Recognition of a charged helical surface on 4-carboxymuconolactone decarboxylase

A surface that mixes charged and nonpolar groups poses a chemical problem: a partner must cover the hydrocarbon while compensating every charge from which it strips water. The helical site considered here, on 4-carboxymuconolactone decarboxylase from Alphaproteobacteria, was of this kind, with arginines and glutamates among small and hydrophobic residues. Its partner was a 72-residue minibinder.

Target: MTDRLETGRAILRQTMGDEYYEARASGRNDFNGHYRDLIDGYCFGEGWAGGPLTPRDCSLLVITMLATTGRVPELRAHLRGALNNGCTPEEIRHAMTMVGIYAGIPAGVEGFRSAEIVLAEID

Starting binder: SNFYKKLIGKSSSEHYEIAAEQEAAAQVLLDQAREVRENHNAEEPKIAKLIYDLEFRGELHQDKADQALLVA

In silico complex, binder last:
């Protein structure tokens, strides 16, 4: 029997990657642990798991929202997640273009800068 | 390369320390880029390339700082 927390952690690991998952686990402590369980169970176990949009679709939505709101550290983490979930660099470019059009050119510029940094990691 | 590998097995406190080291490294490079802008013609192609390279390398360090903070 799969519960919401277990489901969310599987999606988190798939999206963000094994090394991210393990590094995050080693940083868990008494102060942050409850909130991390909320993220895993609610954000990933309800939000990402809820459908009908796939994890790939959710990644595209999430990077547009993070770029629009200027949450750069989270944007870059989720740009990596978008690639892990099967989004292509071309699809990411299109999404950041749409951010620039609908949320303002400076947000699009930051989206492109962040995408360039993330893509520079990929061989 | 996957910077998260260097964060595995480390505590939240160590993640914060690693982030601070990366921010300091970023600041050194950004300060160097600013010095070049202040002391040279930034429109000259060689100077423009140097500024871009310094700023891009600074951004890579800031990104590593952010990665450490996200898992801290």

The binder's first helix and the following loop lay along target residues E19 to G27. Its third helix ran past the target's R113, I117, R76, R80 and P73 and ended beside Y20, A23 and R24.

All structures and effects described here came from computation, and none from experiment. Each mutant was compared with the working design, the best sequence up to that point. Edited positions always belong to the binder, and the residues they contact belong to the target.

1. The first mutant changed S to H at position 11 and F to M at position 56. S11, in the loop, had grazed S26 and G27, and F56, in the third helix, had lightly touched I117 and A120. Predicted affinity was far lower, and the starting sequence remained the working design. The mutant could not be placed reliably on the target, so its contacts offered no explanation.

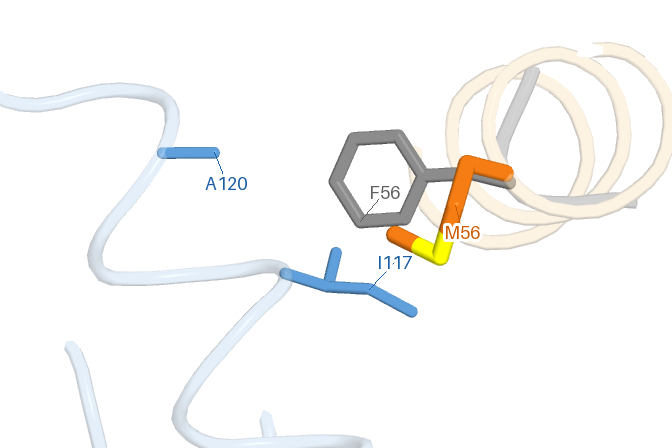
F to M at position 56 near target I117 and A120, laid onto the earlier pose, with the old side chain gray, the new one orange and target residues blue. The close-ups each come from a single predicted structure, whose polar contacts are dashed; the text goes by what most predictions agree on, which may be fewer bonds.

2. L became W at position 7, and E became V at position 59. L7, in the first helix, had hydrogen-bonded to S26 through its backbone. E59, in the third, had formed salt bridges with R76 and R113 and rested against I117. Computed binding went down sharply, and no dependable complex emerged. Valine cannot pair with arginine, a plausible cost, although the bulky tryptophan may also have contributed.

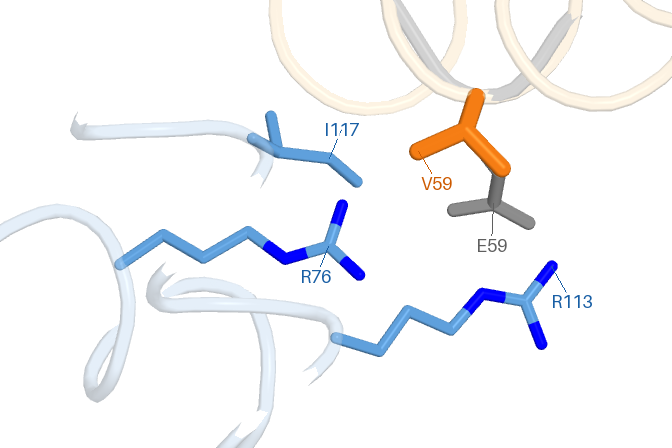
E to V at position 59, laid onto the earlier pose, with target R76, R113 and I117.

3. The edits were K to D at position 5 and S to Y at position 11. K5, in the first helix, had lain against E19, while S11 had skimmed S26 and G27. This mutant was a much poorer predicted binder, with an uncertain placement. An aspartate beside E19 could have been repelled, or the loop may have lacked room for a ring.

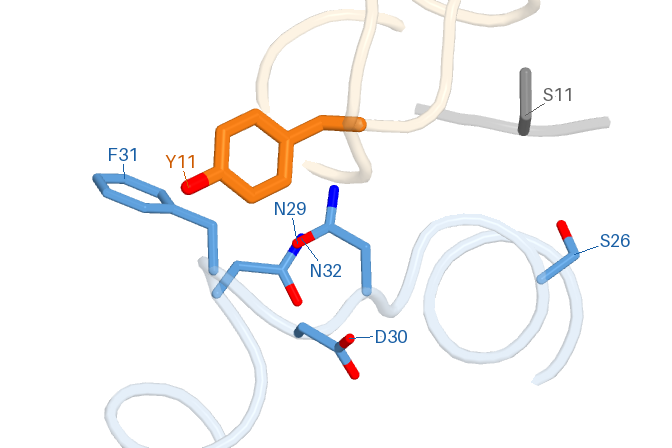
S to Y at position 11, laid onto the earlier pose, with target S26 and N29 to N32.

4. Near the amino terminus, N was changed to K at position 2 and G to T at position 9. N2 had hydrogen-bonded to E19, and the backbone of G9 to S26. The predicted effect was negative. Both new residues only brushed their former partners, although the backbone of binder I8 acquired a bond to S26. An opposite charge near E19 apparently did not make up for the lost hydrogen bonds.

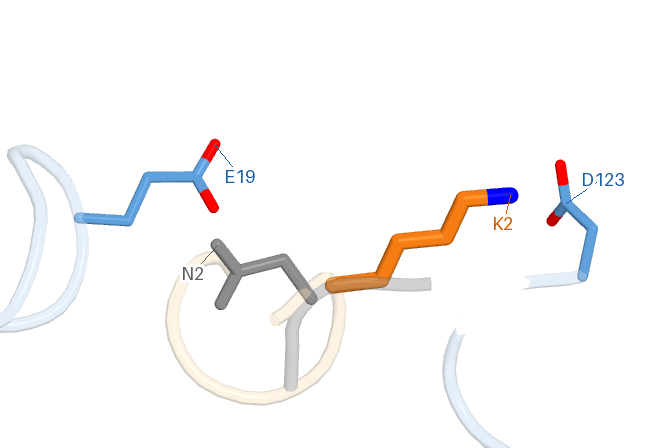
N to K at position 2, with target E19 and D123.

5. This mutant combined H to K at position 15 with E to D at position 59. H15, in the second helix, had only grazed A23, S26 and G27, whereas E59 had paired with R76 and R113. It was predicted to bind better and became the working design. K15 hydrogen-bonded to S26 and the backbone of A23, and the shorter D59 kept the salt bridges. Binder Y52, E55 and F56 gained contacts with E116 or R113, while G9, S12 and V71 lost some of theirs. Lysine's reach and a closer seating of the third helix could each have helped.

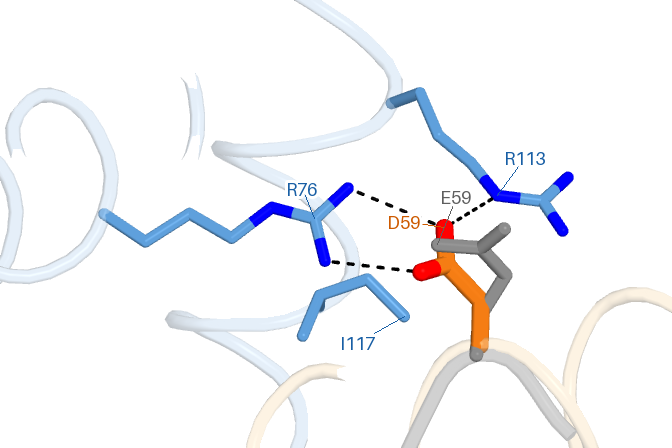
E to D at position 59, with target R76, R113 and I117.

6. In the third helix, Y was replaced with R at position 52 and V with K at position 71. Y52 had hydrogen-bonded to E116, and V71 had nestled against Y20, A23 and R24. The predicted effect was strongly negative, and the binding geometry was left unresolved. One possible cause was a new positive charge on a largely nonpolar patch bordered by R24.

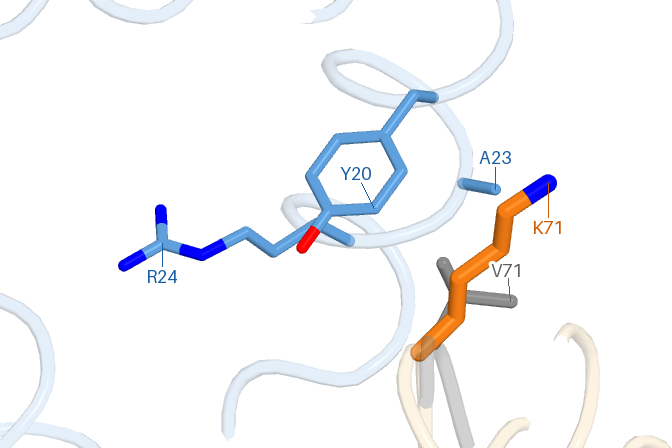
V to K at position 71, with target Y20, A23 and R24.

7. The mutant carried F to L at position 56 and D to N at position 59. F56 had rested on E116 and I117, and D59 had bridged R76 and R113. Computed binding went down. L56 made no lasting contact, and the neutral N59 kept only I117. Binder D63 and D66 took up R76, but the bonds from Y52 to E116 and from E55 to R113 disappeared. Loss of the ring, the charge or both probably loosened this end of the helix.

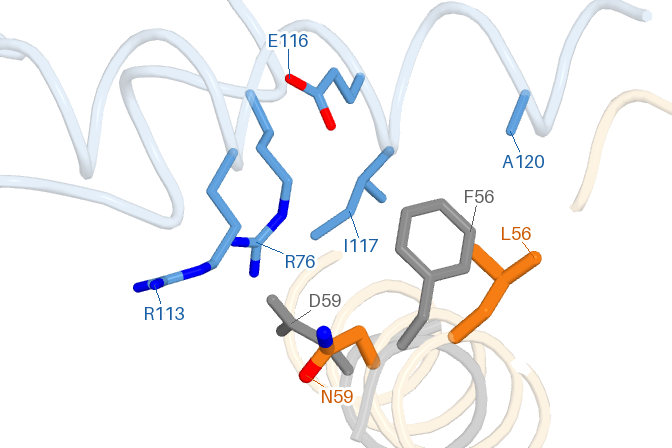
D to N at position 59 and F to L at position 56, with target R76, R113, E116, I117 and A120.

8. K was changed to R at position 15 and F to M at position 56. K15 had bonded to A23 and S26, and F56 had covered E116 and I117. The result was a poorer predicted binder. R15 preserved the lysine's hydrogen bonds, but M56 reached only E116, and R76 exchanged binder D59 for D63 as its partner. Reduced cover of I117 was a plausible cause, although the loop's contacts also shifted.

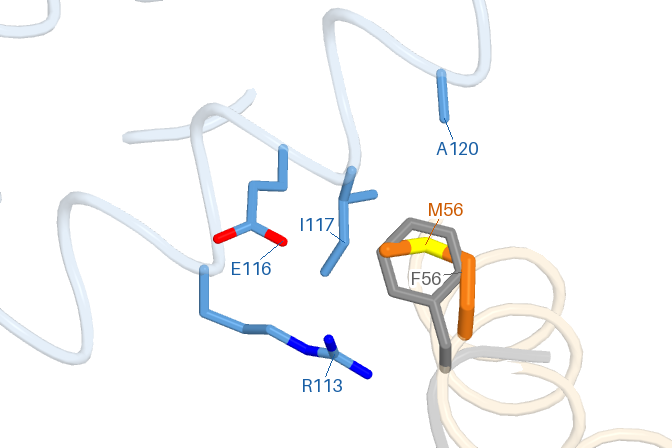
F to M at position 56, with target R113, E116, I117 and A120.

9. The edits were F to I at position 56 and A to E at position 72. F56 had lain over E116 and I117, and the terminal A72 had just reached G27. Predicted affinity was lower. E72 made a backbone hydrogen bond to R36, but I56 merely skimmed the target, and binder D59 lost R76. A short, branched side chain seemed a poor substitute for the broad ring.

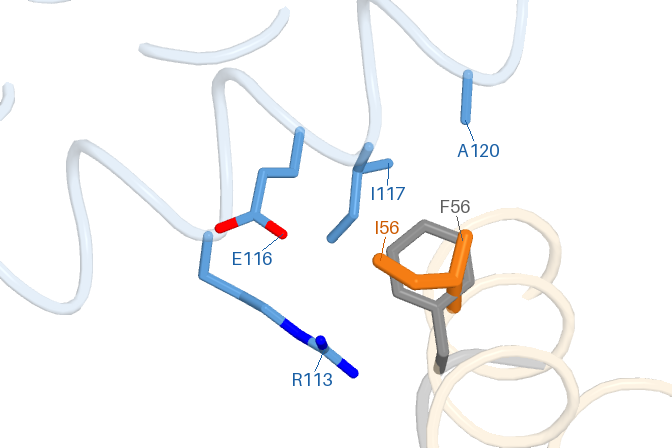
F to I at position 56, with target R113, E116, I117 and A120.

10. K became L at position 15, and D reverted to E at position 59. K15 had hydrogen-bonded to A23 and S26, and D59 had paired with R76 and R113. The mutant was predicted to bind worse. Leucine, which has no side-chain donor, held no persistent contact, and E59 kept its salt bridge to R76 but not to R113. Either loss could have accounted for the decline.

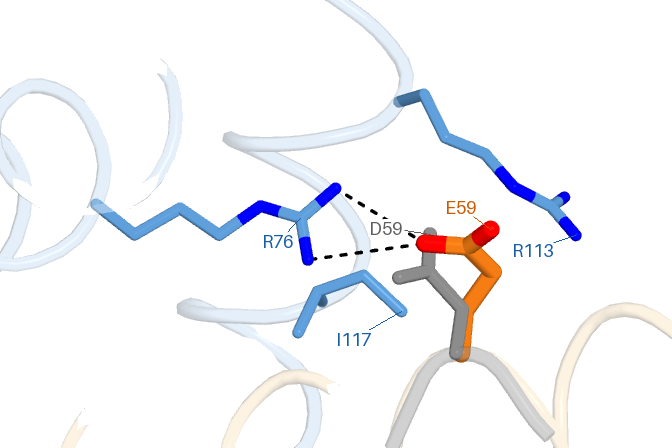
D to E at position 59, with target R76, R113 and I117.

11. I was changed to Y at position 8 and V to T at position 71. I8, in the loop, had spanned E19, E22 and A23, while V71 had met Y20, A23 and R24. Computed binding went down steeply. Y8 retained only E22, and T71 lost Y20. Threonine has nearly the shape of valine, so its hydroxyl may have suited the aromatic neighbour less well than a methyl, but the change at position 8 could have mattered as much.

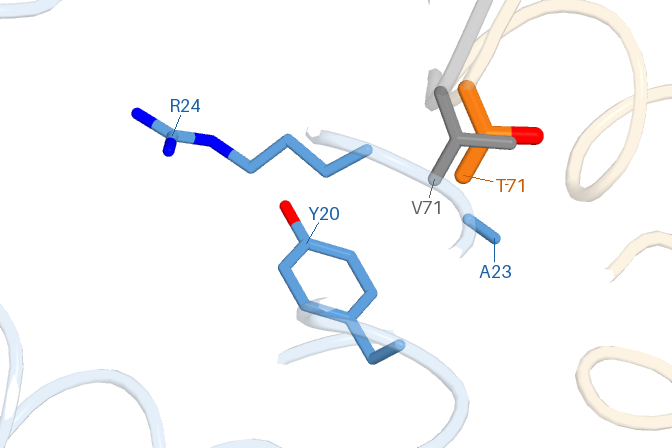
V to T at position 71, with target Y20, A23 and R24.

12. This mutant paired L to F at position 7 with F to E at position 56. L7 had by now only a glancing contact with A23, while F56 had lain against E116 and I117. Predicted affinity was much lower, and no trustworthy arrangement was found. A carboxylate facing E116 would be expected to repel it, though the ring at position 7 could not be excluded as a cause.

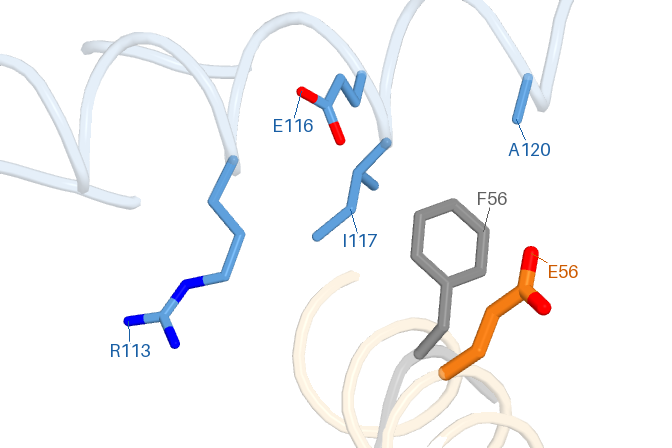
F to E at position 56, with target R113, E116, I117 and A120.

13. In the third helix, L became M at position 60 and L became Q at position 70. L60 had leaned on I117, and L70 on P73 and E74. The predicted effect was positive, and both edits entered the working design. M60 scarcely reached I117, while Q70 hydrogen-bonded to the backbone of P73. An amide may have suited this polar edge better than leucine did, but neither edit was tested alone.

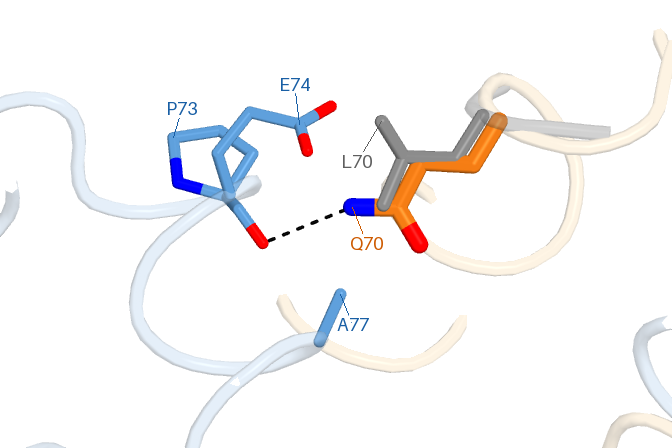
L to Q at position 70, with target P73, E74 and A77.

14. The edits were I to Y at position 8 and M to Y at position 60. I8 had contacted E19, E22 and A23, and M60 had brushed I117. This was a far poorer predicted binder. Y60 spread over I117, A120 and E121, and binder K64 paired with E121 while approaching the like-charged R80. Y8 again kept only E22. The recurrence suggested that tyrosine fitted position 8 badly, although it was never isolated.

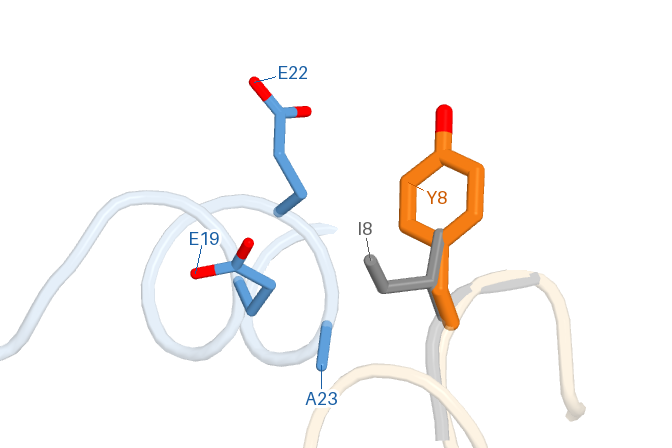
I to Y at position 8, with target E19, E22 and A23.

15. M was replaced with Q at position 60 and D with E at position 63. M60 had grazed I117, while D63 had paired with R80, touched I117 and sat near the like-charged E121. The mutant was predicted to bind much worse. E63 reached R76 as well as R80, yet I117 lost contact with binder positions 56, 60 and 63, and binder E55 lost its bond to R113. The added ion pair probably could not repay the uncovered nonpolar surface.

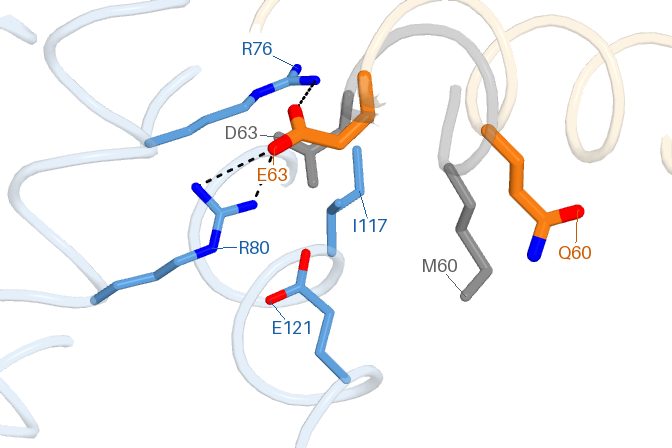
D to E at position 63 and M to Q at position 60, with target R76, R80, I117 and E121.

16. The mutant changed K to Q at position 10 and Y to I at position 52. K10, in the loop, had bonded to S26 through its backbone, and Y52 had bonded to E116. Computed binding went down by a wide margin, and the mutant's position on the target was uncertain. Glutamine retains the same backbone, whereas isoleucine lacks tyrosine's hydroxyl and reach, making position 52 the likelier cause.

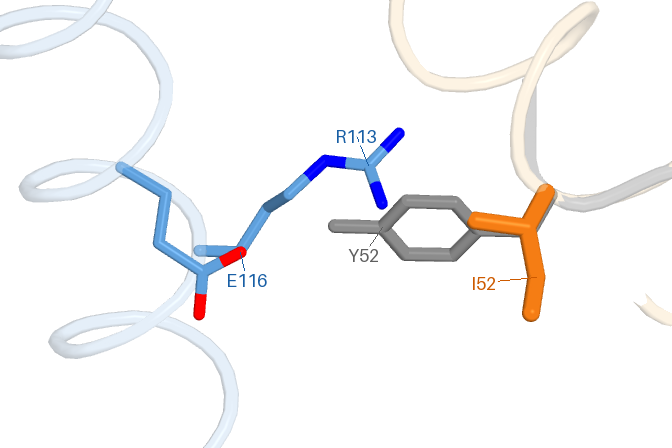
Y to I at position 52, laid onto the earlier pose, with target R113 and E116.

17. Y became F at position 52, and D became E at position 59. Y52 had hydrogen-bonded to E116, and D59 had engaged R76, R113 and I117. Predicted affinity was lower. F52 had no stable partner, and the backbone bond from binder E55 to R113 vanished, although E59 held both arginines. The missing hydroxyl was a likely cost, and the longer acid may also have displaced the helix.

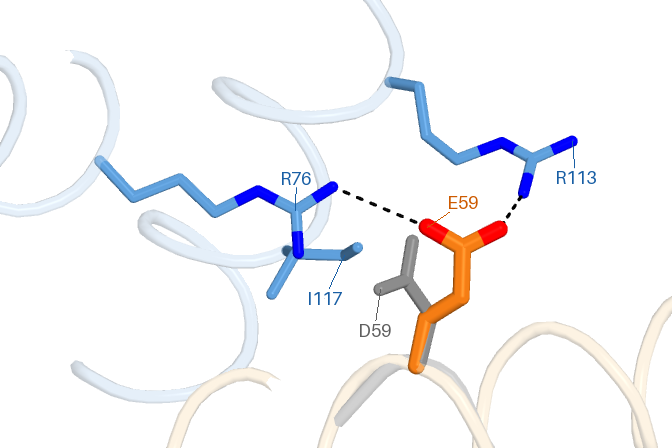
D to E at position 59, with target R76, R113 and I117.

18. Toward the carboxyl terminus, D was changed to W at position 66 and V to I at position 71. D66 had touched P73, and V71 had sat against Y20, A23 and R24. Computed binding was essentially unchanged, and the working design was retained. W66 covered V72, P73 and R76, I71 kept the valine's partners, and binder D63 gained a salt bridge to R76. Both edits seemed tolerated, unless their effects cancelled, and the added contacts brought no evident benefit.

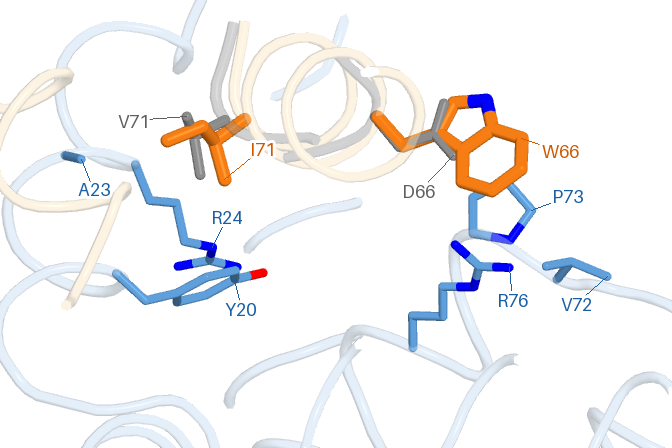
V to I at position 71 and D to W at position 66, with target Y20, A23, R24, V72, P73 and R76.

19. The edits were F to R at position 56 and V to M at position 71. In the working design, F56 had covered R113, E116, I117 and A120, and V71 had met Y20, A23 and R24. The predicted effect was large and negative. M71 kept the same neighbours, but R56 only grazed E116 and A120. Bonds from binder E55 to R113 and Q67 to E121 were lost, despite new ones from Y4 to R80 and D63 to R76. Removal of the ring was the more probable cause.

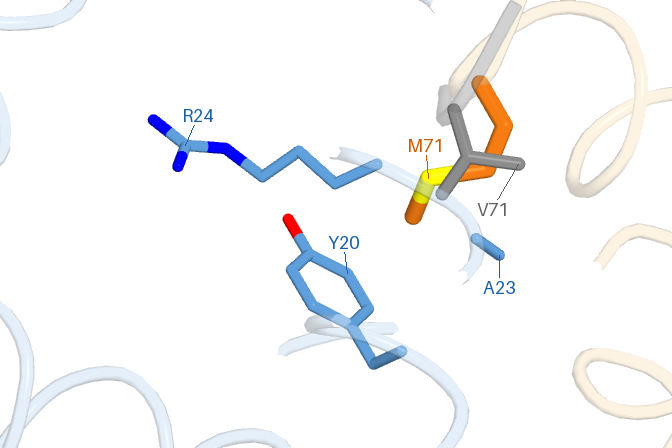
V to M at position 71, with target Y20, A23 and R24.

The best design overall was mutant 13, which carried H to K at position 15, E to D at position 59, L to M at position 60 and L to Q at position 70. It was a far better predicted binder than the starting sequence, and its interface was modelled with confidence.

Final binder: SNFYKKLIGKSSSEKYEIAAEQEAAAQVLLDQAREVRENHNAEEPKIAKLIYDLEFRGDMHQDKADQALQVA

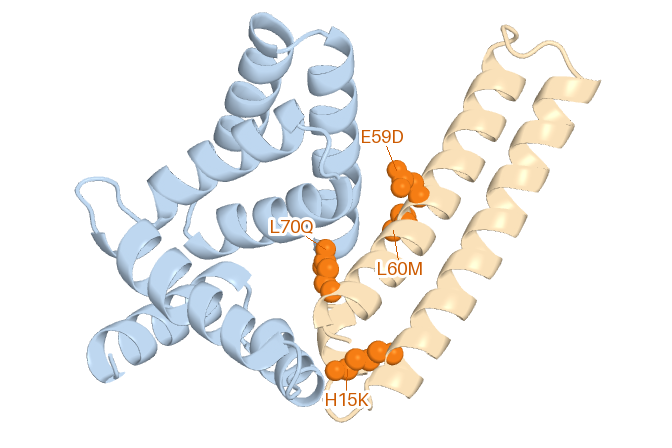
The final complex, with the target pale blue, the binder pale orange and side chains that differ from the start as orange spheres.

Because edits came in pairs, the preferences at single positions remained inferences. Along the binder's third helix, the predictions favored a hydroxyl-bearing ring at 52 for target E116 and phenylalanine at 56 over R113, E116, I117 and A120. They favored short acids at 59, between R76 and R113, and at 63, beside R80. Glutamines at 67 and 70 supplied hydrogen bonds to E121 and the backbone of P73, and an aliphatic residue, valine or isoleucine, suited position 71 against Y20, A23 and R24.

Nearer the binder's amino terminus, the predictions favored asparagine at 2 for target E19, isoleucine at 8 across E19, E22 and A23, and a long hydrogen-bond donor at 15 for A23 and S26. They disfavored mutants that replaced F56, neutralized position 59, put rings at loop positions 8 or 11, or made position 71 polar. Extra salt bridges or bulk offered no predicted advantage when they came at the expense of the existing hydrogen bonds and the cover over target I117.